Interviewer: The target is a DUF6968 family protein from Methylobacterium, possibly a single domain of it: MVIGVRVLTIRAPDGDVPVPVRLRAPEYADGHWICRYTIDWPEQPRDSFGAGADALQALHMAMQKIGLDLHVSAAHKAGA

The starting nanobody, numbered sequentially, is: QVQLVESGGGLVQAGGSLRLSCAASGFTGDIDYMAWYRQAPGKEREWVAAINGFDGSTKYADSVKGRFTISRDNAKNTVYLQMNSLKPEDTAVYYCYVTTYDQYWGQGTQVTVSA

A model of the two together, with the target as the first chain:
């Protein structure tokens, strides 16, 4: 179940390209909690998760990973 | 870069014991979760036991509870699985699994329990 959506915008010569970021509800499996997320990059979608000892910790880790993924992408686009 | 090296598998009679080790190296950052999974021939991989990296708590699959003990040596970044009272149905390839920013699997170590 998706519990949160944030739509980013990439500016391109042919117009803006939307990039949805979706966060799913934390789920328990295999002795821990996981909170899955996706980032729909045009070239290569990202599908990953945060892990934790409880649902809030998993959610927190997923949000931190989303932040890291977005930061890495921004540095890549800057063309360093 | 990141490597998981499993050891300790082998052939043992029912009722016997084995201790599996998984040495983890090359990580940058904290380990969130360390676990053992196993896969018997013709079956899907199943979870066995885990240690949560945040609080050190342990969890076990019902099929091994009371017989298997997972533990961690923080100084060596090594996780262990002590397997006691082994049964033929414990026969499988045992895999170490670790998550950080990414997830990693070991190569597996064979455990064979003869009747």

How does it sit?

Designer: Its Tyr33, Tyr37 and Trp47 hydrogen-bond to the target's loop residue Asp30. CDR2 meets target Gly31, Ala53 and Gln57, while CDR3 reaches Phe49 on a strand and Lys65 and Leu68 on a helix. Every structure and outcome here is computed, not measured. The best design so far serves as the template for each mutant.

Interviewer: Take the binder's aspartate 32 to phenylalanine, asparagine 52 to serine and lysine 59 to arginine.

Designer: The originals graze target Met61, touch Ala53 and touch Gly31, respectively. The mutant ranks lower. It has no reliable placement, so contacts cannot explain why.

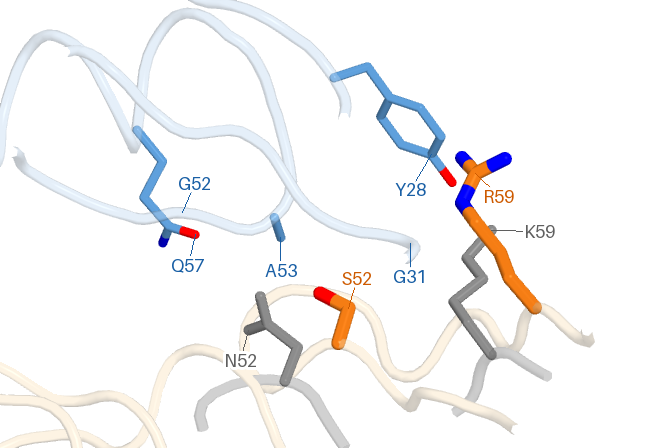
Lysine 59 to arginine and asparagine 52 to serine near target Gly31 and Ala53, with old side chains gray, new ones orange and target residues blue. Only one of the repeated predictions is pictured each time, with dashes for its possible hydrogen bonds; the description keeps to bonds found in a majority of the models.

Interviewer: What about alanine 50 to leucine with aspartate 55 to arginine?

Designer: These CDR2 residues only brush target Asp30 and Ala53. Predicted affinity falls, and the binding position becomes uncertain. Both replacements add bulk, which may be hard to accommodate.

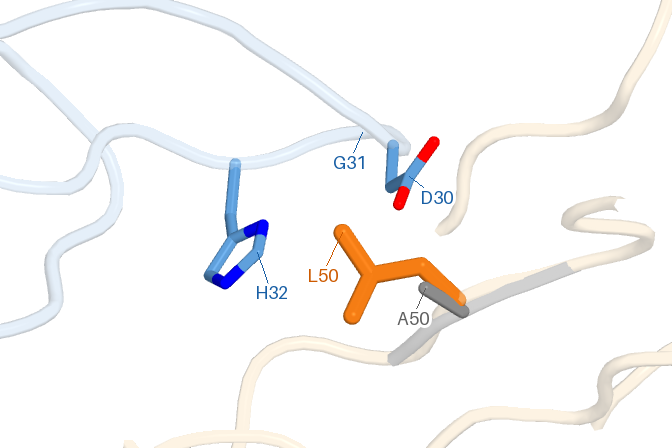
Alanine 50 to leucine, overlaid on the template's pose, beside target Asp30, Gly31 and His32.

Interviewer: And tyrosine 33 to leucine, alanine 50 to tyrosine and threonine 100 to valine?

Designer: Tyr33 bonds to the target's Asp30 backbone and rests against its His32. Ala50 skims that Asp30, and Thr100's backbone bonds to target Lys65. This is expected to be a weaker binder, with no dependable pose to assign blame from.

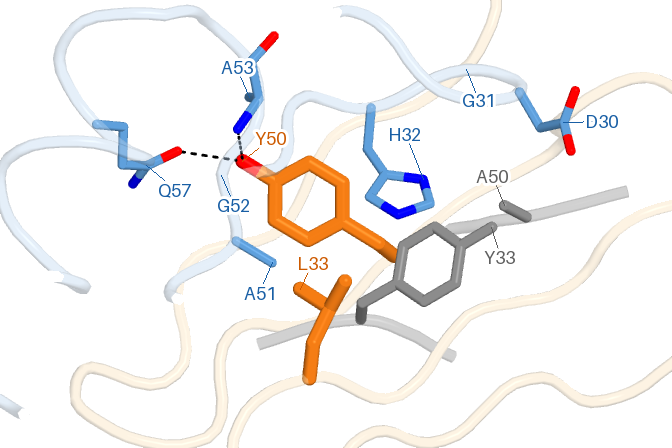
Tyrosine 33 to leucine and alanine 50 to tyrosine near target Asp30 and His32.

Interviewer: Suppose we take tyrosine 33 to lysine, alanine 50 to isoleucine and threonine 100 to isoleucine.

Designer: The same contacts with target Asp30, His32 and Lys65 are at stake. The mutant ranks lower, and its unsettled placement leaves the cause open.

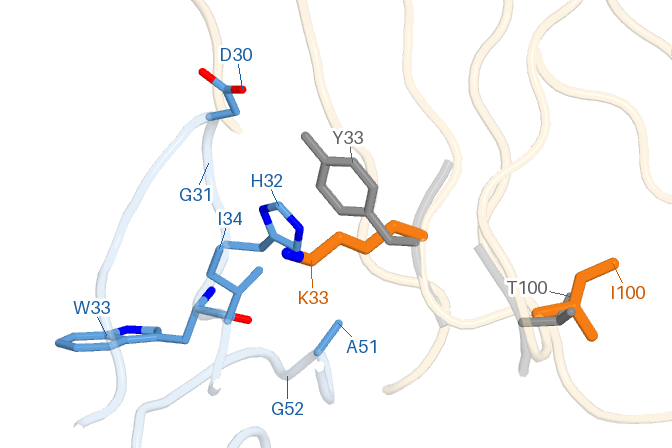
Tyrosine 33 to lysine and threonine 100 to isoleucine, overlaid on the template's pose, with target Asp30, His32 and Ile34.

Interviewer: How about tyrosine 33 to glutamine, asparagine 52 to threonine and aspartate 55 to tryptophan?

Designer: Tyr33 meets target Asp30 and His32, while Asn52 and, faintly, Asp55 meet target Ala53. Predicted affinity falls. No trustworthy complex emerges to show why, so the starting design remains the template.

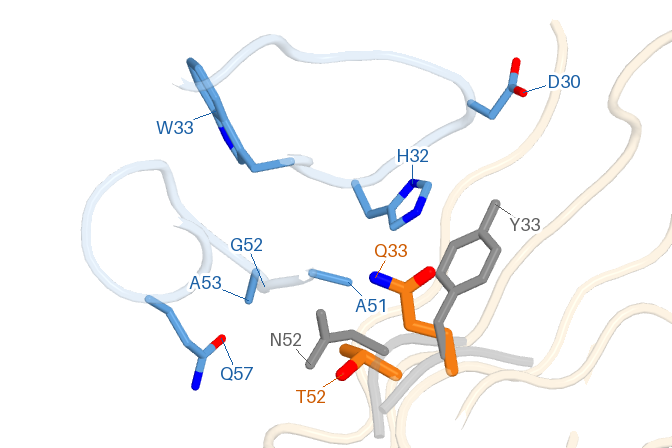
Tyrosine 33 to glutamine and asparagine 52 to threonine, overlaid on the template's pose, near target His32 and Ala53.

Interviewer: What does asparagine 52 to phenylalanine do alone?

Designer: Asn52 lies against target Ala53. The mutant ranks higher and becomes the template. Phe52 covers target His32, Gly52 and Ala53, and binder Asp32 gains a hydrogen bond to the target's Ala51 backbone. A flat ring probably suits the exposed surface around such small residues, enough to outweigh losing the hydrogen bonds to target Asp30.

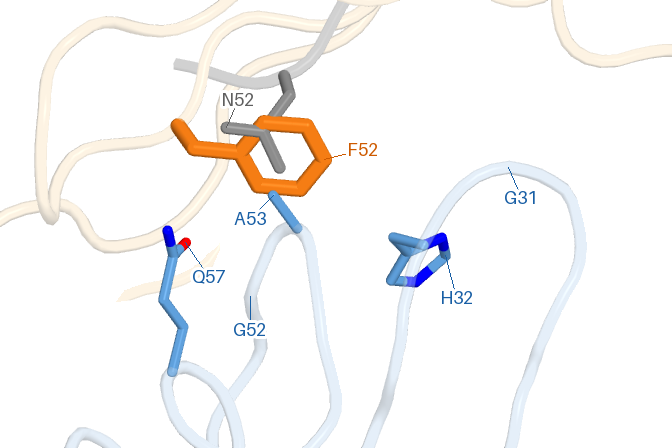
Asparagine 52 to phenylalanine beside target His32, Gly52 and Ala53.

Interviewer: Consider tyrosine 33 to leucine, threonine 99 to lysine and threonine 100 to phenylalanine.

Designer: Tyr33 now bonds to target His32 and touches Ala51. Thr99 meets target Phe49, and Thr100's backbone bonds to target Lys65. Predicted affinity rises sharply, and all three carry forward. Leu33 still contacts target His32, Phe100 keeps the backbone bond, and Lys99 stretches across target His32, Ile34, Phe49 and Ala51. Binder Tyr37 regains its bond to target Asp30, though binder Asp102 loses a salt bridge with target Arg46. Lysine's long hydrocarbon stem may suit this largely nonpolar strand surface, but the credit cannot be divided. Leu33 also appeared in a lower-ranking mutant, so context seems to matter.

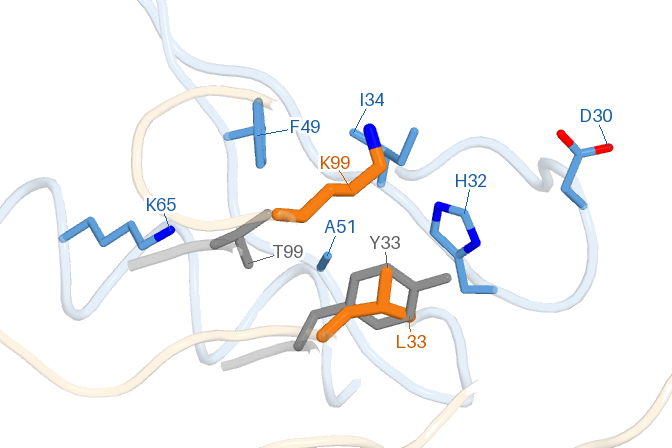
Threonine 99 to lysine and tyrosine 33 to leucine near target His32, Ile34 and Phe49.

Interviewer: What of lysine 59 to tryptophan with aspartate 102 to methionine?

Designer: Lys59 touches target Ala53 and bonds to its backbone, while Asp102 grazes target Phe49. The mutant ranks far lower and cannot be placed with confidence. Tryptophan may be unable to reproduce lysine's flexible reach, though either replacement could be responsible.

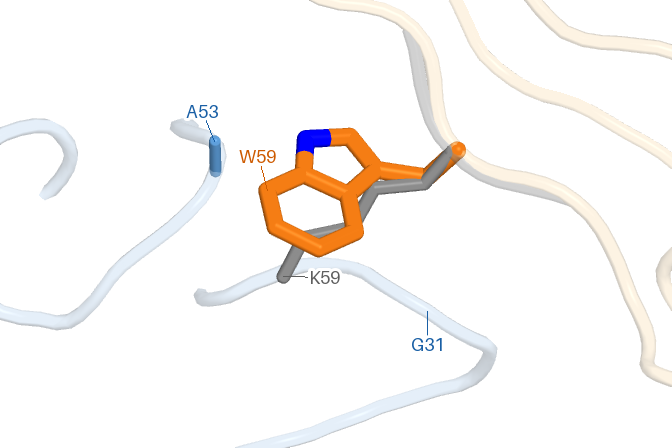
Lysine 59 to tryptophan, overlaid on the template's pose, beside target Gly31 and Ala53.

Interviewer: And alanine 50 to valine with glutamine 103 to asparagine?

Designer: Ala50 has no consistent target contact here, and Gln103 only skims target Phe49. This is expected to be a stronger binder, and it becomes the template. Asn103 settles against that Phe49, while Val50 brushes target Gly31, which binder Lys59 now contacts too. Binder Lys99 loses target Ala51, and Phe100 loses its backbone bond. The small size changes may improve the fit, but neither is tested alone.

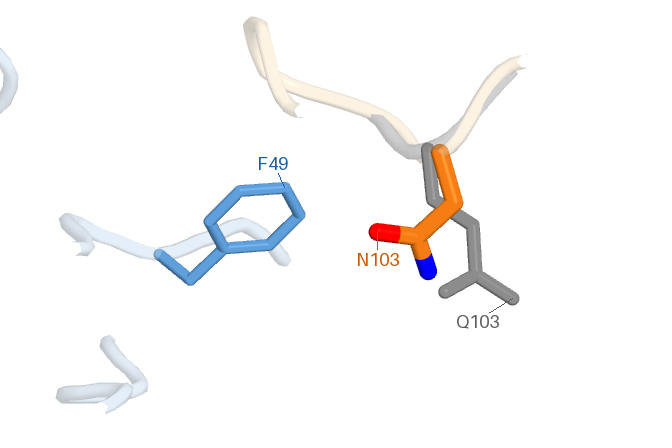
Glutamine 103 to asparagine beside target Phe49.

Interviewer: What happens with phenylalanine 52 to leucine?

Designer: Phe52 spans target His32, Gly52 and Ala53. Predicted affinity falls steeply. Leu52 reaches only the latter two. Binder Asp32 and Lys59 lose their bonds to the target backbone, and Phe54 leaves target His60, although Trp47 regains its bond to target Asp30. The ring probably positions its neighbours in a way that a branched hydrophobic side chain cannot.

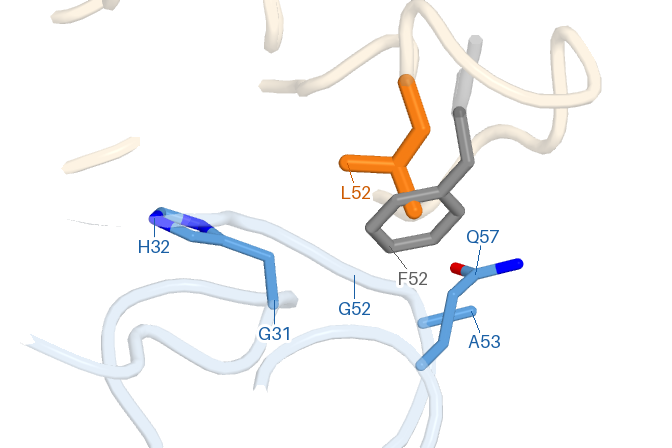
Phenylalanine 52 to leucine near target His32, Gly52 and Ala53.

Interviewer: Take aspartate 32 to isoleucine with lysine 99 to leucine.

Designer: Asp32 bonds to the target's Ala51 backbone and forms a salt bridge with its Lys65. Lys99 lies across target His32, Ile34 and Phe49. The mutant ranks much lower, with no credible pose. Isoleucine cannot make those polar links and leucine is shorter than lysine, so either could matter.

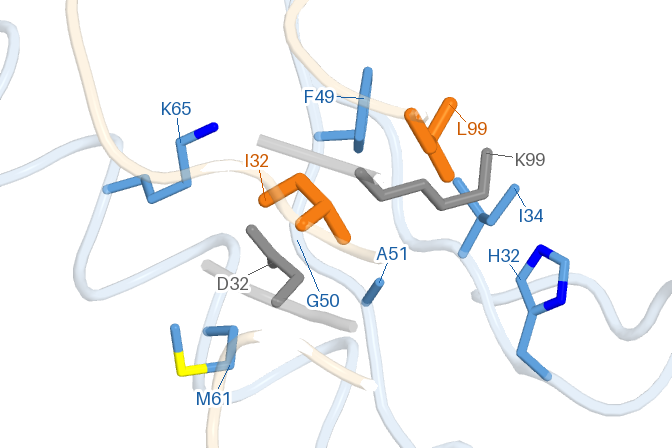
Aspartate 32 to isoleucine and lysine 99 to leucine near target Ile34, Phe49, Ala51 and Lys65.

Interviewer: How about phenylalanine 52 to asparagine, serine 57 to threonine and tyrosine 101 to phenylalanine?

Designer: Phe52 covers target His32, Gly52 and Ala53, and Ser57 grazes that alanine. Tyr101 rests against target Arg46 and Lys65, its backbone bonded to target Ser48. A much weaker binder is expected, and its position is unresolved. Undoing the earlier gain at 52 plausibly contributes.

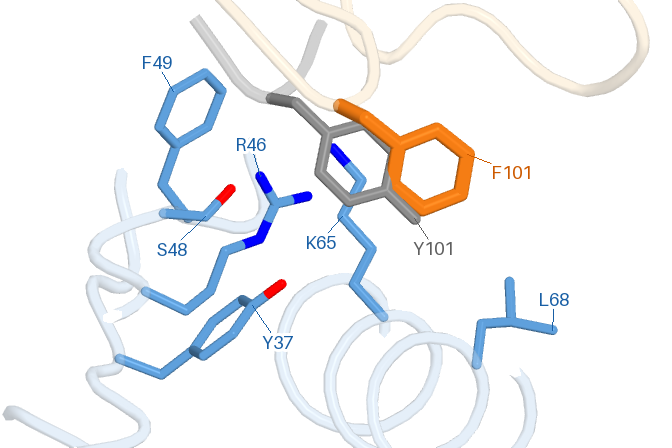
Tyrosine 101 to phenylalanine among target Arg46, Ser48 and Lys65.

Interviewer: And phenylalanine 100 to isoleucine with aspartate 102 to serine?

Designer: Both lightly touch target Phe49, and Phe100 also skims target Lys65. Predicted affinity falls a long way, and no firm placement remains. Such faint contacts do not explain it; these residues might support the shape of CDR3.

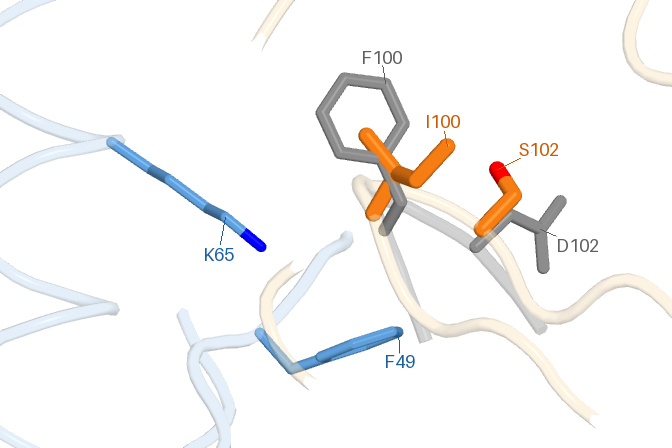
Phenylalanine 100 to isoleucine and aspartate 102 to serine, overlaid on the template's pose, near target Phe49 and Lys65.

Interviewer: What about tyrosine 101 to glutamate alone?

Designer: Tyr101 contacts target Arg46, Ser48 and Lys65. The mutant ranks far lower, without a reliable pose. A negative charge might seem suited to arginine and lysine, but tyrosine's broad surface against their long side chains probably matters more.

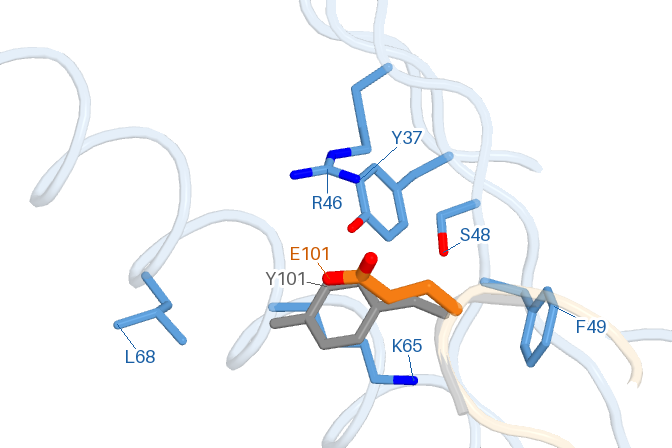
Tyrosine 101 to glutamate, overlaid on the template's pose, among target Arg46, Ser48 and Lys65.

Interviewer: Consider phenylalanine 52 to leucine, serine 57 to glutamate and phenylalanine 100 to tyrosine.

Designer: Phe52 spans target His32, Gly52 and Ala53. Ser57 brushes that Ala53, and Phe100 brushes target Phe49 and Lys65. Predicted affinity falls heavily. Glu57 and Tyr100 make only glancing contact, and Leu52 keeps target His32 and Gly52 but loses Ala53. Binder Asp32, Phe54 and Lys59 lose the same links as with Leu52 alone, which suggests that the ring matters through its neighbours.

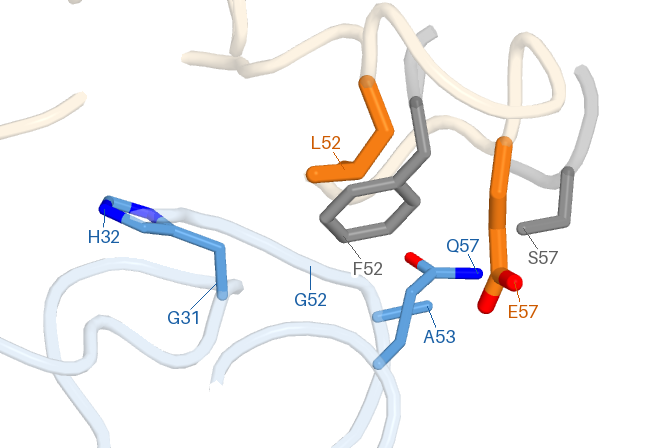
Phenylalanine 52 to leucine and serine 57 to glutamate near target His32, Gly52 and Ala53.

Interviewer: And phenylalanine 52 to asparagine, lysine 99 to serine and tyrosine 101 to phenylalanine?

Designer: Phe52 meets target His32, Gly52 and Ala53; Lys99 meets target His32, Ile34 and Phe49; Tyr101 meets target Arg46, Ser48 and Lys65. The mutant ranks far lower and has no convincing placement. Shrinking 52 and 99 probably removes contact surface, while the effect of losing the tyrosine hydroxyl remains unknown.

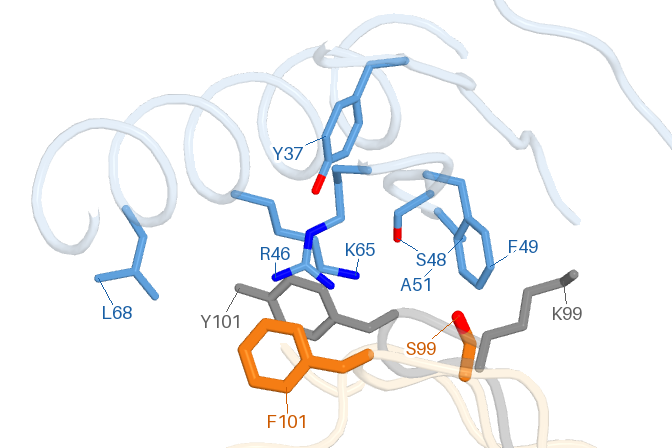
Tyrosine 101 to phenylalanine and lysine 99 to serine, overlaid on the template's pose, near target Arg46, Phe49 and Lys65.

Interviewer: Which design comes out best overall?

Designer: The template carrying Leu33, Val50, Phe52, Lys99, Phe100 and Asn103. It ranks far higher than the start, with a moderately confident predicted interface. Its sequence is: QVQLVESGGGLVQAGGSLRLSCAASGFTGDIDLMAWYRQAPGKEREWVAVIFGFDGSTKYADSVKGRFTISRDNAKNTVYLQMNSLKPEDTAVYYCYVKFYDNYWGQGTQVTVSA

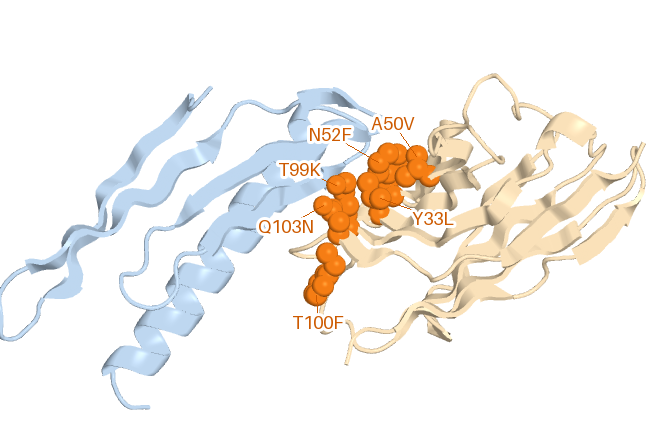
The final complex, with the target pale blue, the binder pale orange and side chains that differ from the start as orange spheres.

Interviewer: So what does this target want from a binder?

Designer: Most clearly, the predictions favor an aromatic ring at binder position 52, over target His32, Gly52 and Ala53, and tyrosine at 101, against target Arg46 and Lys65. With evidence only from combined replacements, they also favor a long lysine at 99 across the target's strands, aspartate at 32 pairing with target Lys65, and lysine at 59 reaching the target's Ala53 backbone. Binder Tyr37 and Trp47 hold the loop at target Asp30, while Phe54 and Asp55 meet the helix at target Gln57.

The predictions argue against leucine or small polar residues at 52 and glutamate at 101. They also suggest caution with positions 100 and 102, even though these hardly contact the target.